# Editing an antibody against Neuritin-A

A tryptophan, with the largest side chain a protein can offer, sits on one of the helices of Neuritin-A from Xenopus laevis. In the starting model, an antibody Fv laid its light chain (LC) against that ring, while its heavy chain (HC) reached along a neighbouring helix.

Target: TGKCDAVFKGLSDCMLTLGDKVANYPQDLEEKKNLDTICSYWDDFHVCTVTALADCQEGAADIWEKLKRQSKNLNIQGSLFELCPGS

Starting antibody: VH: QITLKESGPTLVKPTQTLTLTCTFSGFSLSESGVAVSWIRQPPGKALEWLALIHSDDIKANNPSLKSRLTVTKDTSKNQVVLTMTNMDPVDTATYYCARNLHRPALAYWGQGTLVTVSS VL: DIQMTQSPSSLSTSVGDRVTITCRASQGIVYFLAWYQQKPGKAPKLLIYEASSLQSGVASRFSGSGSGTDFTFTISSLQPEDVATYFCQQNLAAPFTFGQGTKLEIK

Folding the sequences together gives this model.
Amino acid sequence: TGKCDAVFKGLSDCMLTLGDKVANYPQDLEEKKNLDTICSYWDDFHVCTVTALADCQEGAADIWEKLKRQSKNLNIQGSLFELCPGS
Amino acid sequence: QITLKESGPTLVKPTQTLTLTCTFSGFSLSESGVAVSWIRQPPGKALEWLALIHSDDIKANNPSLKSRLTVTKDTSKNQVVLTMTNMDPVDTATYYCARNLHRPALAYWGQGTLVTVSS
Amino acid sequence: DIQMTQSPSSLSTSVGDRVTITCRASQGIVYFLAWYQQKPGKAPKLLIYEASSLQSGVASRFSGSGSGTDFTFTISSLQPEDVATYFCQQNLAAPFTFGQGTKLEIK
């Protein structure tokens, strides 16, 4: 239980990285490639979070659901998260 | 076409360090959304996930092997390297490298290389 | 670690039969479960990801269902080429642990 307090830094870093990538993605790409690019950043975020959750497996399901809600609150085109496969 | 291939020694003595190289083509670790994992399988037994390395330099190791594992990448060579110290006969297994496709699910696998740890 | 328990450990049935394999996680993993097929001497092949999504190029007779802790893998009509060992794997939290496998044979 106490181990889950330590993972919040790693998870926060995952959220910051996602936000930074979305804010800085190259917008001179085709619209289809823009979606593919944003969805690849979502995949990066997923790998980041499941790696960090190694330190808090017991709460991982609940933490994932909270992170998914928080990622939508970043206003990262919430519709794109619904459009990316597997989200 | 995505391919991965494991290379390295097939026989290692106890206490030695194993170094395996995964050489891949059809993708780059400079691409977003890409991670390469190492998995092993002792003969007739279950698969065991060992480690991953991500295009963002995120790394993770199986804590059961924690200090024994190092994973590194050389993006210019399309290679990922696994180093495993202090080998023991129980580490005899086929070692695979694999790439994710749908988040961490492993859609692309190398053919595997059997590493035997024996005196 | 999140333990994955498969049942049965082995199964022998006839061509055309429906095959069901189950996988239970020691704690909730949402839907982050993958199924792999492995034939002797070969690398695993991904069949199902995220519990129920069929990997591209995989025959439609393979399916998966479940969420939380209880997951099911189904072959709707067994074919001779389906003789293999099948593994589940959780993908919610590293280390990404596998089940011990189910060996499928044809009578």
């Amino acid at each position: 239980t106490g181990k889950c307090d330590a993972v919040f830094k790693g998870l926060s870093d995952c959220m910051l990285t996602l936000g930074d990538k979305v804010a800085n993605y190259p917008q001179d790409l085709e619209e289809k490639k823009n979606l593919d690019t944003i969805c690849s950043y979502w995949d990066d975020f997923h790998v980041c979070t499941v790696t960090a959750l190694a330190d808090c497996q017991e709460g991982a399901a609940d933490i994932w659901e909270k992170l998914k809600r928080q990622s939508k609150n970043l206003n990262i085109q919430g519709s794109l998260f619904e459009l990316c496969p597997g989200s | 076409q995505i391919t991965l291939k494991e290379s390295g020694p097939t026989l290692v003595k106890p206490t030695q360090t194993l170094t395996l190289t995964c050489t891949f083509s059809g993708f780059s670790l400079s691409e977003s959304g890409v991670a390469v994992s190492w998995i092993r399988q002792p003969p007739g037994k279950a698969l065991e996930w060992l480690a991953l390395i991500h295009s963002d330099d995120i790394k993770a190791n199986n804590p059961s092997l924690k200090s024994r594992l190092t994973v590194t990448k050389d993006t210019s060579k399309n290679q990922v390297v696994l180093t495993m110290t202090n080998m023991d006969p129980v580490d005899t297994a086929t070692y695979y490298c694999a790439r994710n496709l749908h988040r961490p699910a492993l859609a692309y696998w190398g053919q595997g290389t059997l590493v035997t740890v024996s005196s | 670690d999140i333990q994955m328990t498969q049942s049965p450990s082995s199964l022998s049935t006839s061509v055309g039969d429906r095959v069901t394999i189950t996988c239970r996680a020691s704690q909730g993993i949402v839907y982050f479960l993958a199924w792999y097929q492995q034939k002797p001497g070969k690398a695993p092949k991904l069949l199902i990801y995220e519990a129920s999504s069929l990997q591209s190029g995989v025959a439609s007779r393979f399916s998966g269902s479940g969420s939380g802790t209880d997951f099911t893998f189904t072959i709707s009509s067994l074919q001779p080429e389906d003789v293999a060992t099948y593994f589940c794997q959780q993908n919610l939290a590293a280390p990404f642990t596998f089940g011990q496998g189910t060996k499928l044979e044809i009578k």

Every structure and binding outcome here is a prediction, with no affinity measurement behind it. Each step edited the best design so far, called the template. Antibody residues carry HC or LC, and the rest belong to the target. Numbering is sequential along each chain and follows no antibody scheme.

## Step 1: LC A93V

LC A93, in CDR-L3, lay against L53 and Q57, with its backbone hydrogen-bonded to Q57. Changing it to valine reduced predicted binding. Valine kept both neighbours but lost the hydrogen bond, perhaps because its branched side chain nudged the loop aside.

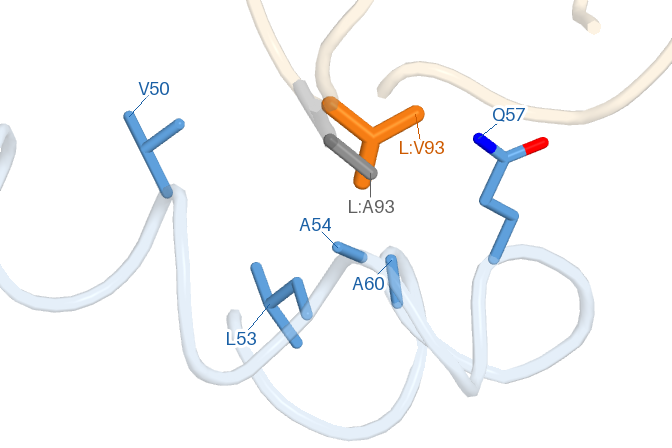
LC A93V beside L53 and Q57, with the old side chain gray, the new one orange and target residues blue. Only one of the repeated predictions is pictured each time, with dashes for its possible hydrogen bonds; a bond that most other predictions lack is treated as absent in the text.

## Step 2: HC S32V, HC R103S and LC F32V

HC S32 hydrogen-bonded to S40 and touched Y41, HC R103 engaged H46 and formed a salt bridge with D43, and LC F32 rested on H46 and W64. Replacing them with valine, serine and valine was expected to hurt badly. The antibody could no longer be placed reliably. A hydroxyl, a charge and an aromatic ring had gone together, so no single edit could be blamed.

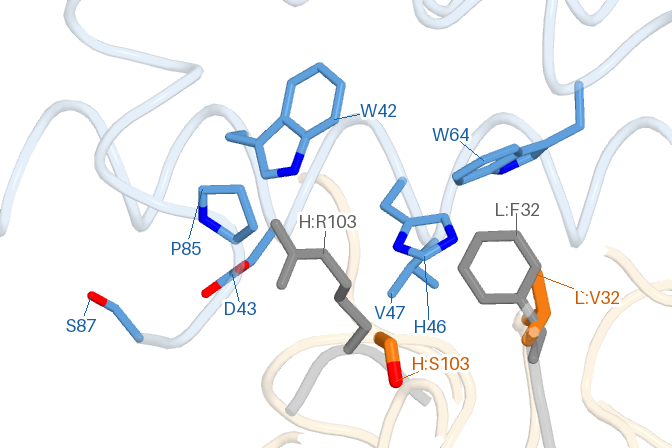
HC R103S and LC F32V near D43, H46 and W64.

## Step 3: LC L92A

LC L92, nestled against A60, A61 and W64, was shortened to alanine. Predicted binding was sharply reduced, and the binding mode became uncertain. Alanine was probably too short to cover this hydrophobic patch.

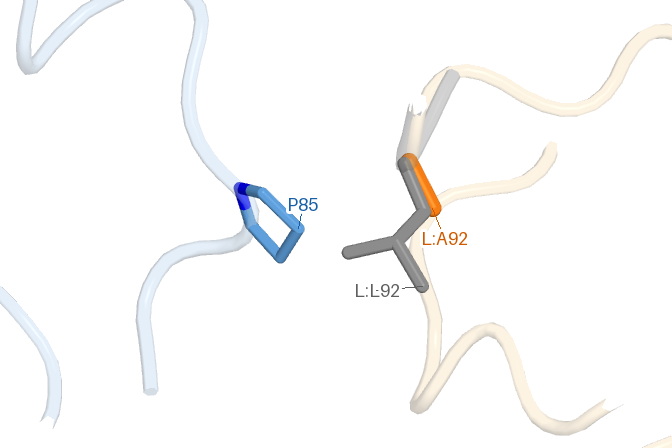
LC L92A and target P85, with the old binder overlaid on the new pose.

## Step 4: HC R103H

Histidine replaced the CDR-H3 arginine that held D43 and H46. The edit was expected to hurt. Histidine only grazed D43. Being shorter and mostly neutral, it was presumably a poor substitute in a salt bridge.

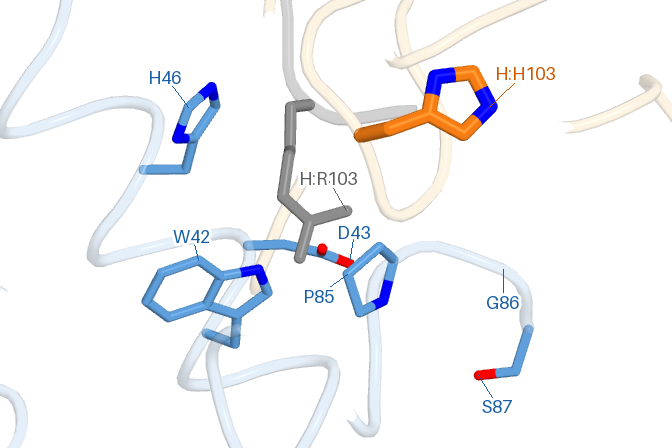
HC R103H among W42, D43, H46 and P85.

## Step 5: LC E50S

LC E50, a CDR-L2 glutamate that just brushed H46, became serine. Predicted binding was reduced. Serine hydrogen-bonded to the P85 backbone, but across the interface HC D56 lost its salt bridge with K21. The glutamate may have influenced how the whole antibody sat.

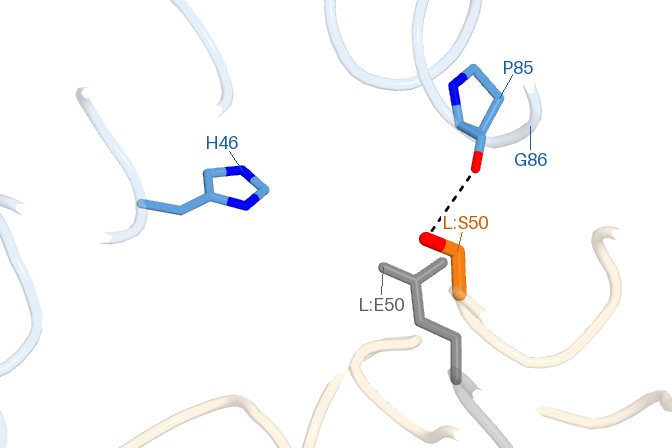
LC E50S near H46, P85 and G86.

## Step 6: LC Y31S

In CDR-L1, serine replaced a tyrosine that made glancing contact with K68. Predicted binding was essentially unchanged, and the template kept its tyrosine. Serine found no lasting partner, suggesting that this position contributed little.

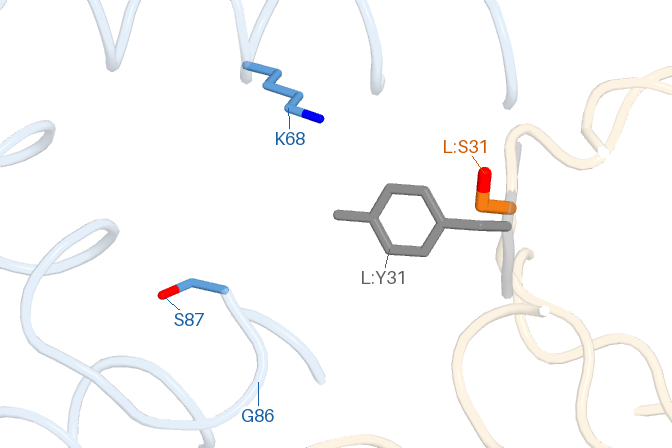
LC Y31S with K68, G86 and S87.

## Step 7: HC I58E, LC A93V and LC A94Y

HC I58 leaned on C48 and T51, LC A93 met L53 and Q57, and the LC A94 backbone hydrogen-bonded to V50 and Q57. With glutamate, valine and tyrosine in their places, predicted binding was greatly reduced. No dependable pose emerged. The valine alone had cost less, so charge on a largely nonpolar patch, crowding by tyrosine, or both may have added to the damage.

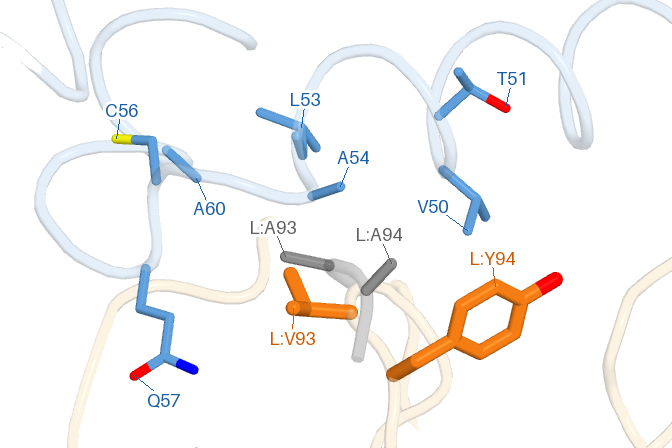
LC A93V and LC A94Y near V50, L53 and Q57.

## Step 8: LC E50T

LC E50, with its faint contact to H46, was now changed to threonine. This was expected to hurt severely, and the model settled on no clear pose. Both replacements hinted that glutamate's charge or length mattered, though the contacts did not explain why threonine cost more.

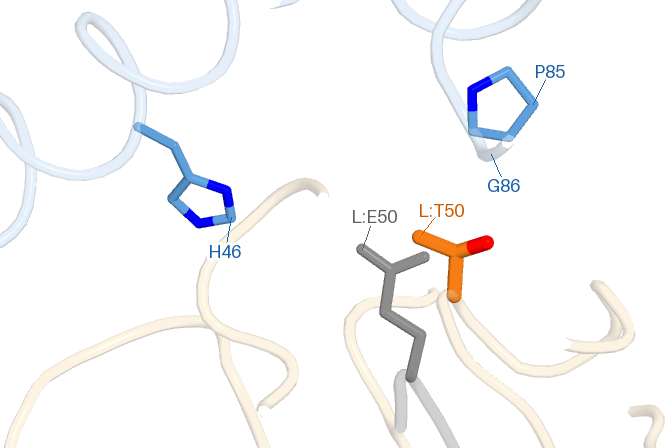
LC E50T near H46, P85 and G86.

## Step 9: HC H54N

HC H54, in CDR-H2, hydrogen-bonded to D44 and pressed against both D44 and V47. Asparagine improved predicted binding, and this design became the template. The new residue kept only the V47 contact. A smaller side chain may have fitted the helix well enough to outweigh the lost hydrogen bond.

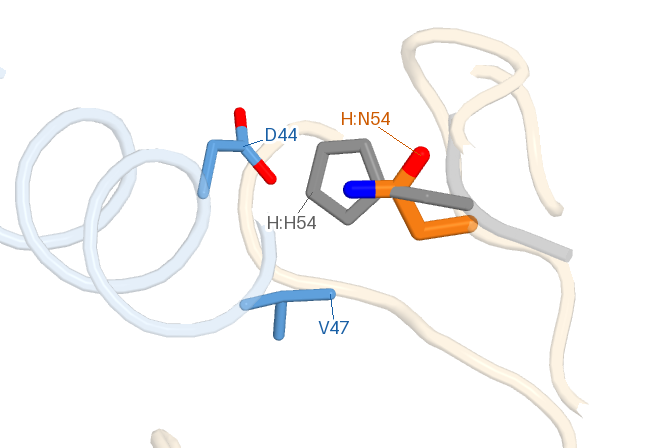
HC H54N beside D44 and V47.

## Step 10: HC N100L

Leucine replaced HC N100, a CDR-H3 residue with no persistent target contact. The edit was expected to help and was carried forward. Leucine also stayed clear of the target, but HC P104 now met V47 and V50, and HC R103 settled against D43. The benefit was probably indirect, through the shape of the loop.

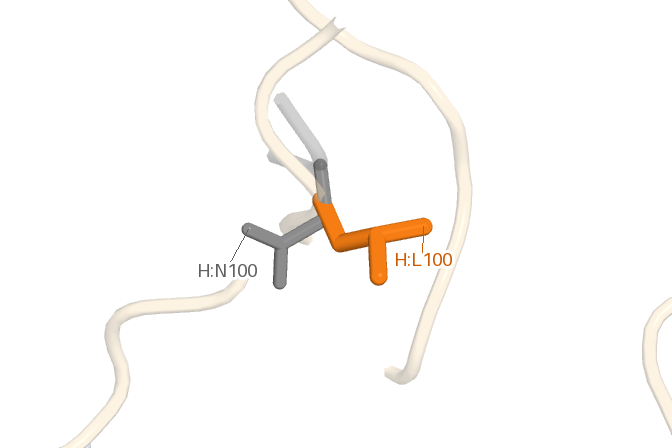
HC N100L, with no target residue close enough to be drawn.

## Step 11: HC N54H

HC N54, resting on V47, was returned to histidine. Predicted binding was reduced, so asparagine stayed. The hydrogen bond to D44 came back, but CDR-H3 lost contacts with D43, V47 and P85. As in step 9, the ring seemed to cost more in fit than its hydrogen bond repaid.

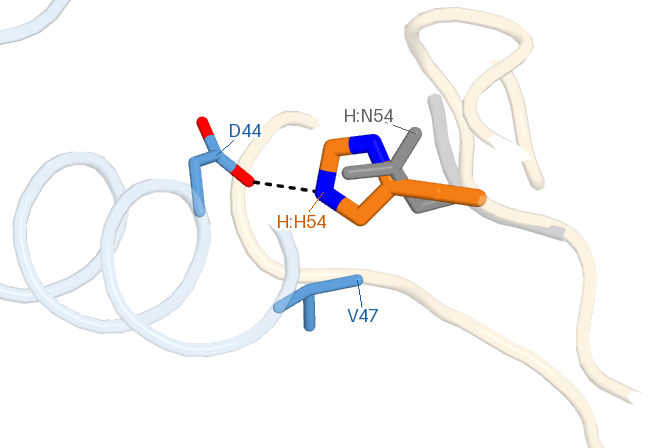
HC N54H beside D44 and V47.

## Step 12: LC Y31L

LC Y31, which in this template skimmed W64 and F81, became leucine. Predicted binding was about the same, and the edit was not kept. Like serine earlier, leucine made no stable contact, again suggesting a tolerant position at the rim.

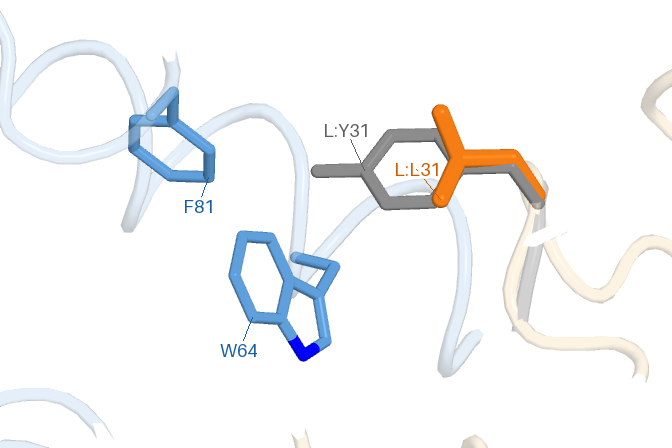
LC Y31L with W64 and F81.

## Step 13: HC I58L

HC I58, now lying against V47 and T51, was swapped for its isomer leucine. This left predicted binding effectively unchanged, and isoleucine remained. Leucine touched the same residues plus C48, so either hydrophobic shape apparently suited this CDR-H2 position.

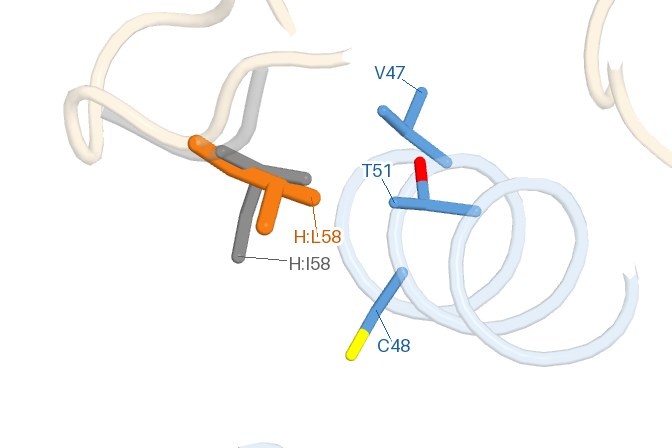
HC I58L beside V47, C48 and T51.

## Step 14: HC G33S

Serine replaced HC G33, a CDR-H1 glycine whose backbone hydrogen-bonded to D44. The edit was expected to hurt slightly and was dropped. Serine formed hydrogen bonds to S40 and D44, but neighbouring HC S32 lost its hold on S40 and Y41. The added side chain seemed to gain contacts at its neighbour's expense.

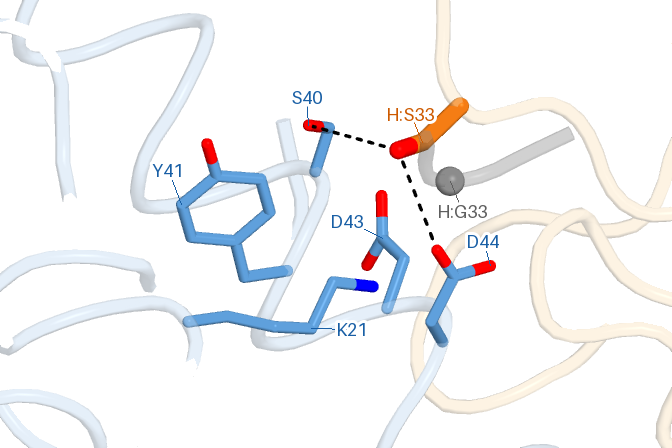
HC G33S near S40, Y41 and D44.

## Step 15: HC H102Y, HC P104V and LC F96L

HC H102 touched G86, HC P104 covered V47 and V50, and LC F96 also met V50. With tyrosine, valine and leucine in their places, predicted binding was improved, and all three were kept. HC Y102 lay against P85, HC V104 reached H46 as well as both valines, and LC L96 hardly met V50. HC R103 also regained its salt bridge with D43. A better-seated CDR-H3 was a plausible cause, but none of these edits was tested alone.

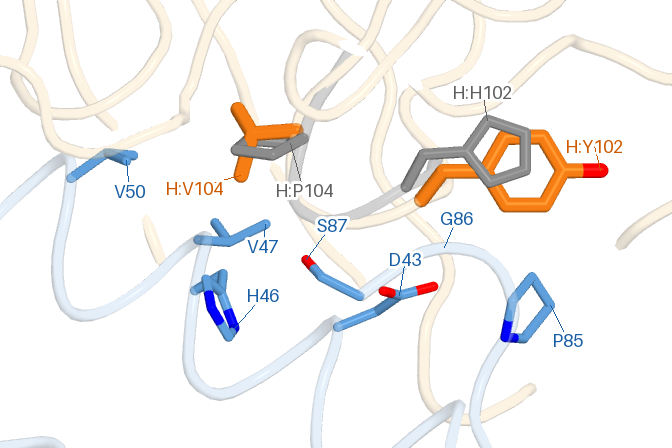
HC P104V and HC H102Y near H46, V47, V50 and P85.

## The resulting design

The best design came from step 15 and carried HC H54N, HC N100L, HC H102Y, HC P104V and LC F96L. Its predicted binding was greatly improved over the start, and its interface was modelled with confidence.

Final antibody: VH: QITLKESGPTLVKPTQTLTLTCTFSGFSLSESGVAVSWIRQPPGKALEWLALINSDDIKANNPSLKSRLTVTKDTSKNQVVLTMTNMDPVDTATYYCARLLYRVALAYWGQGTLVTVSS VL: DIQMTQSPSSLSTSVGDRVTITCRASQGIVYFLAWYQQKPGKAPKLLIYEASSLQSGVASRFSGSGSGTDFTFTISSLQPEDVATYFCQQNLAAPLTFGQGTKLEIK

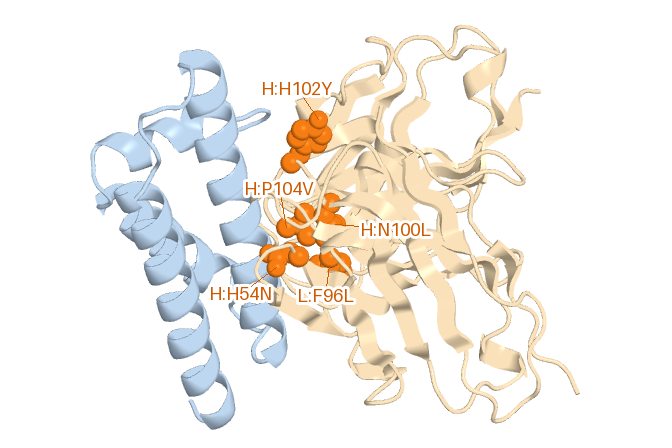
The final complex, with the target pale blue, the binder pale orange and side chains that differ from the start as orange spheres.

## What Neuritin-A wants from a binder

On the light chain, the predictions favored a substantial hydrophobic side chain, LC L92, over A60, A61 and W64. LC F32 flanked the same tryptophan, while small residues at LC A93 and LC A94 brought the loop close to V50 and Q57. Glutamate was preferred at LC E50, whereas LC Y31 tolerated both replacements.

On the heavy chain, they favored the long, positive HC R103 opposite D43, the compact HC N54 beside V47, and HC L100 within CDR-H3. Isoleucine or leucine served at HC position 58. HC Y102, HC V104 and LC L96 were supported only as a set.

The predictions argued against trimming LC L92, adding bulk at LC A93 or, more mildly, HC G33, placing histidine at HC position 54 or 103, and trading LC E50 for a small hydroxyl side chain. A new hydrogen bond was no guarantee of better predicted binding when other contacts were lost alongside it.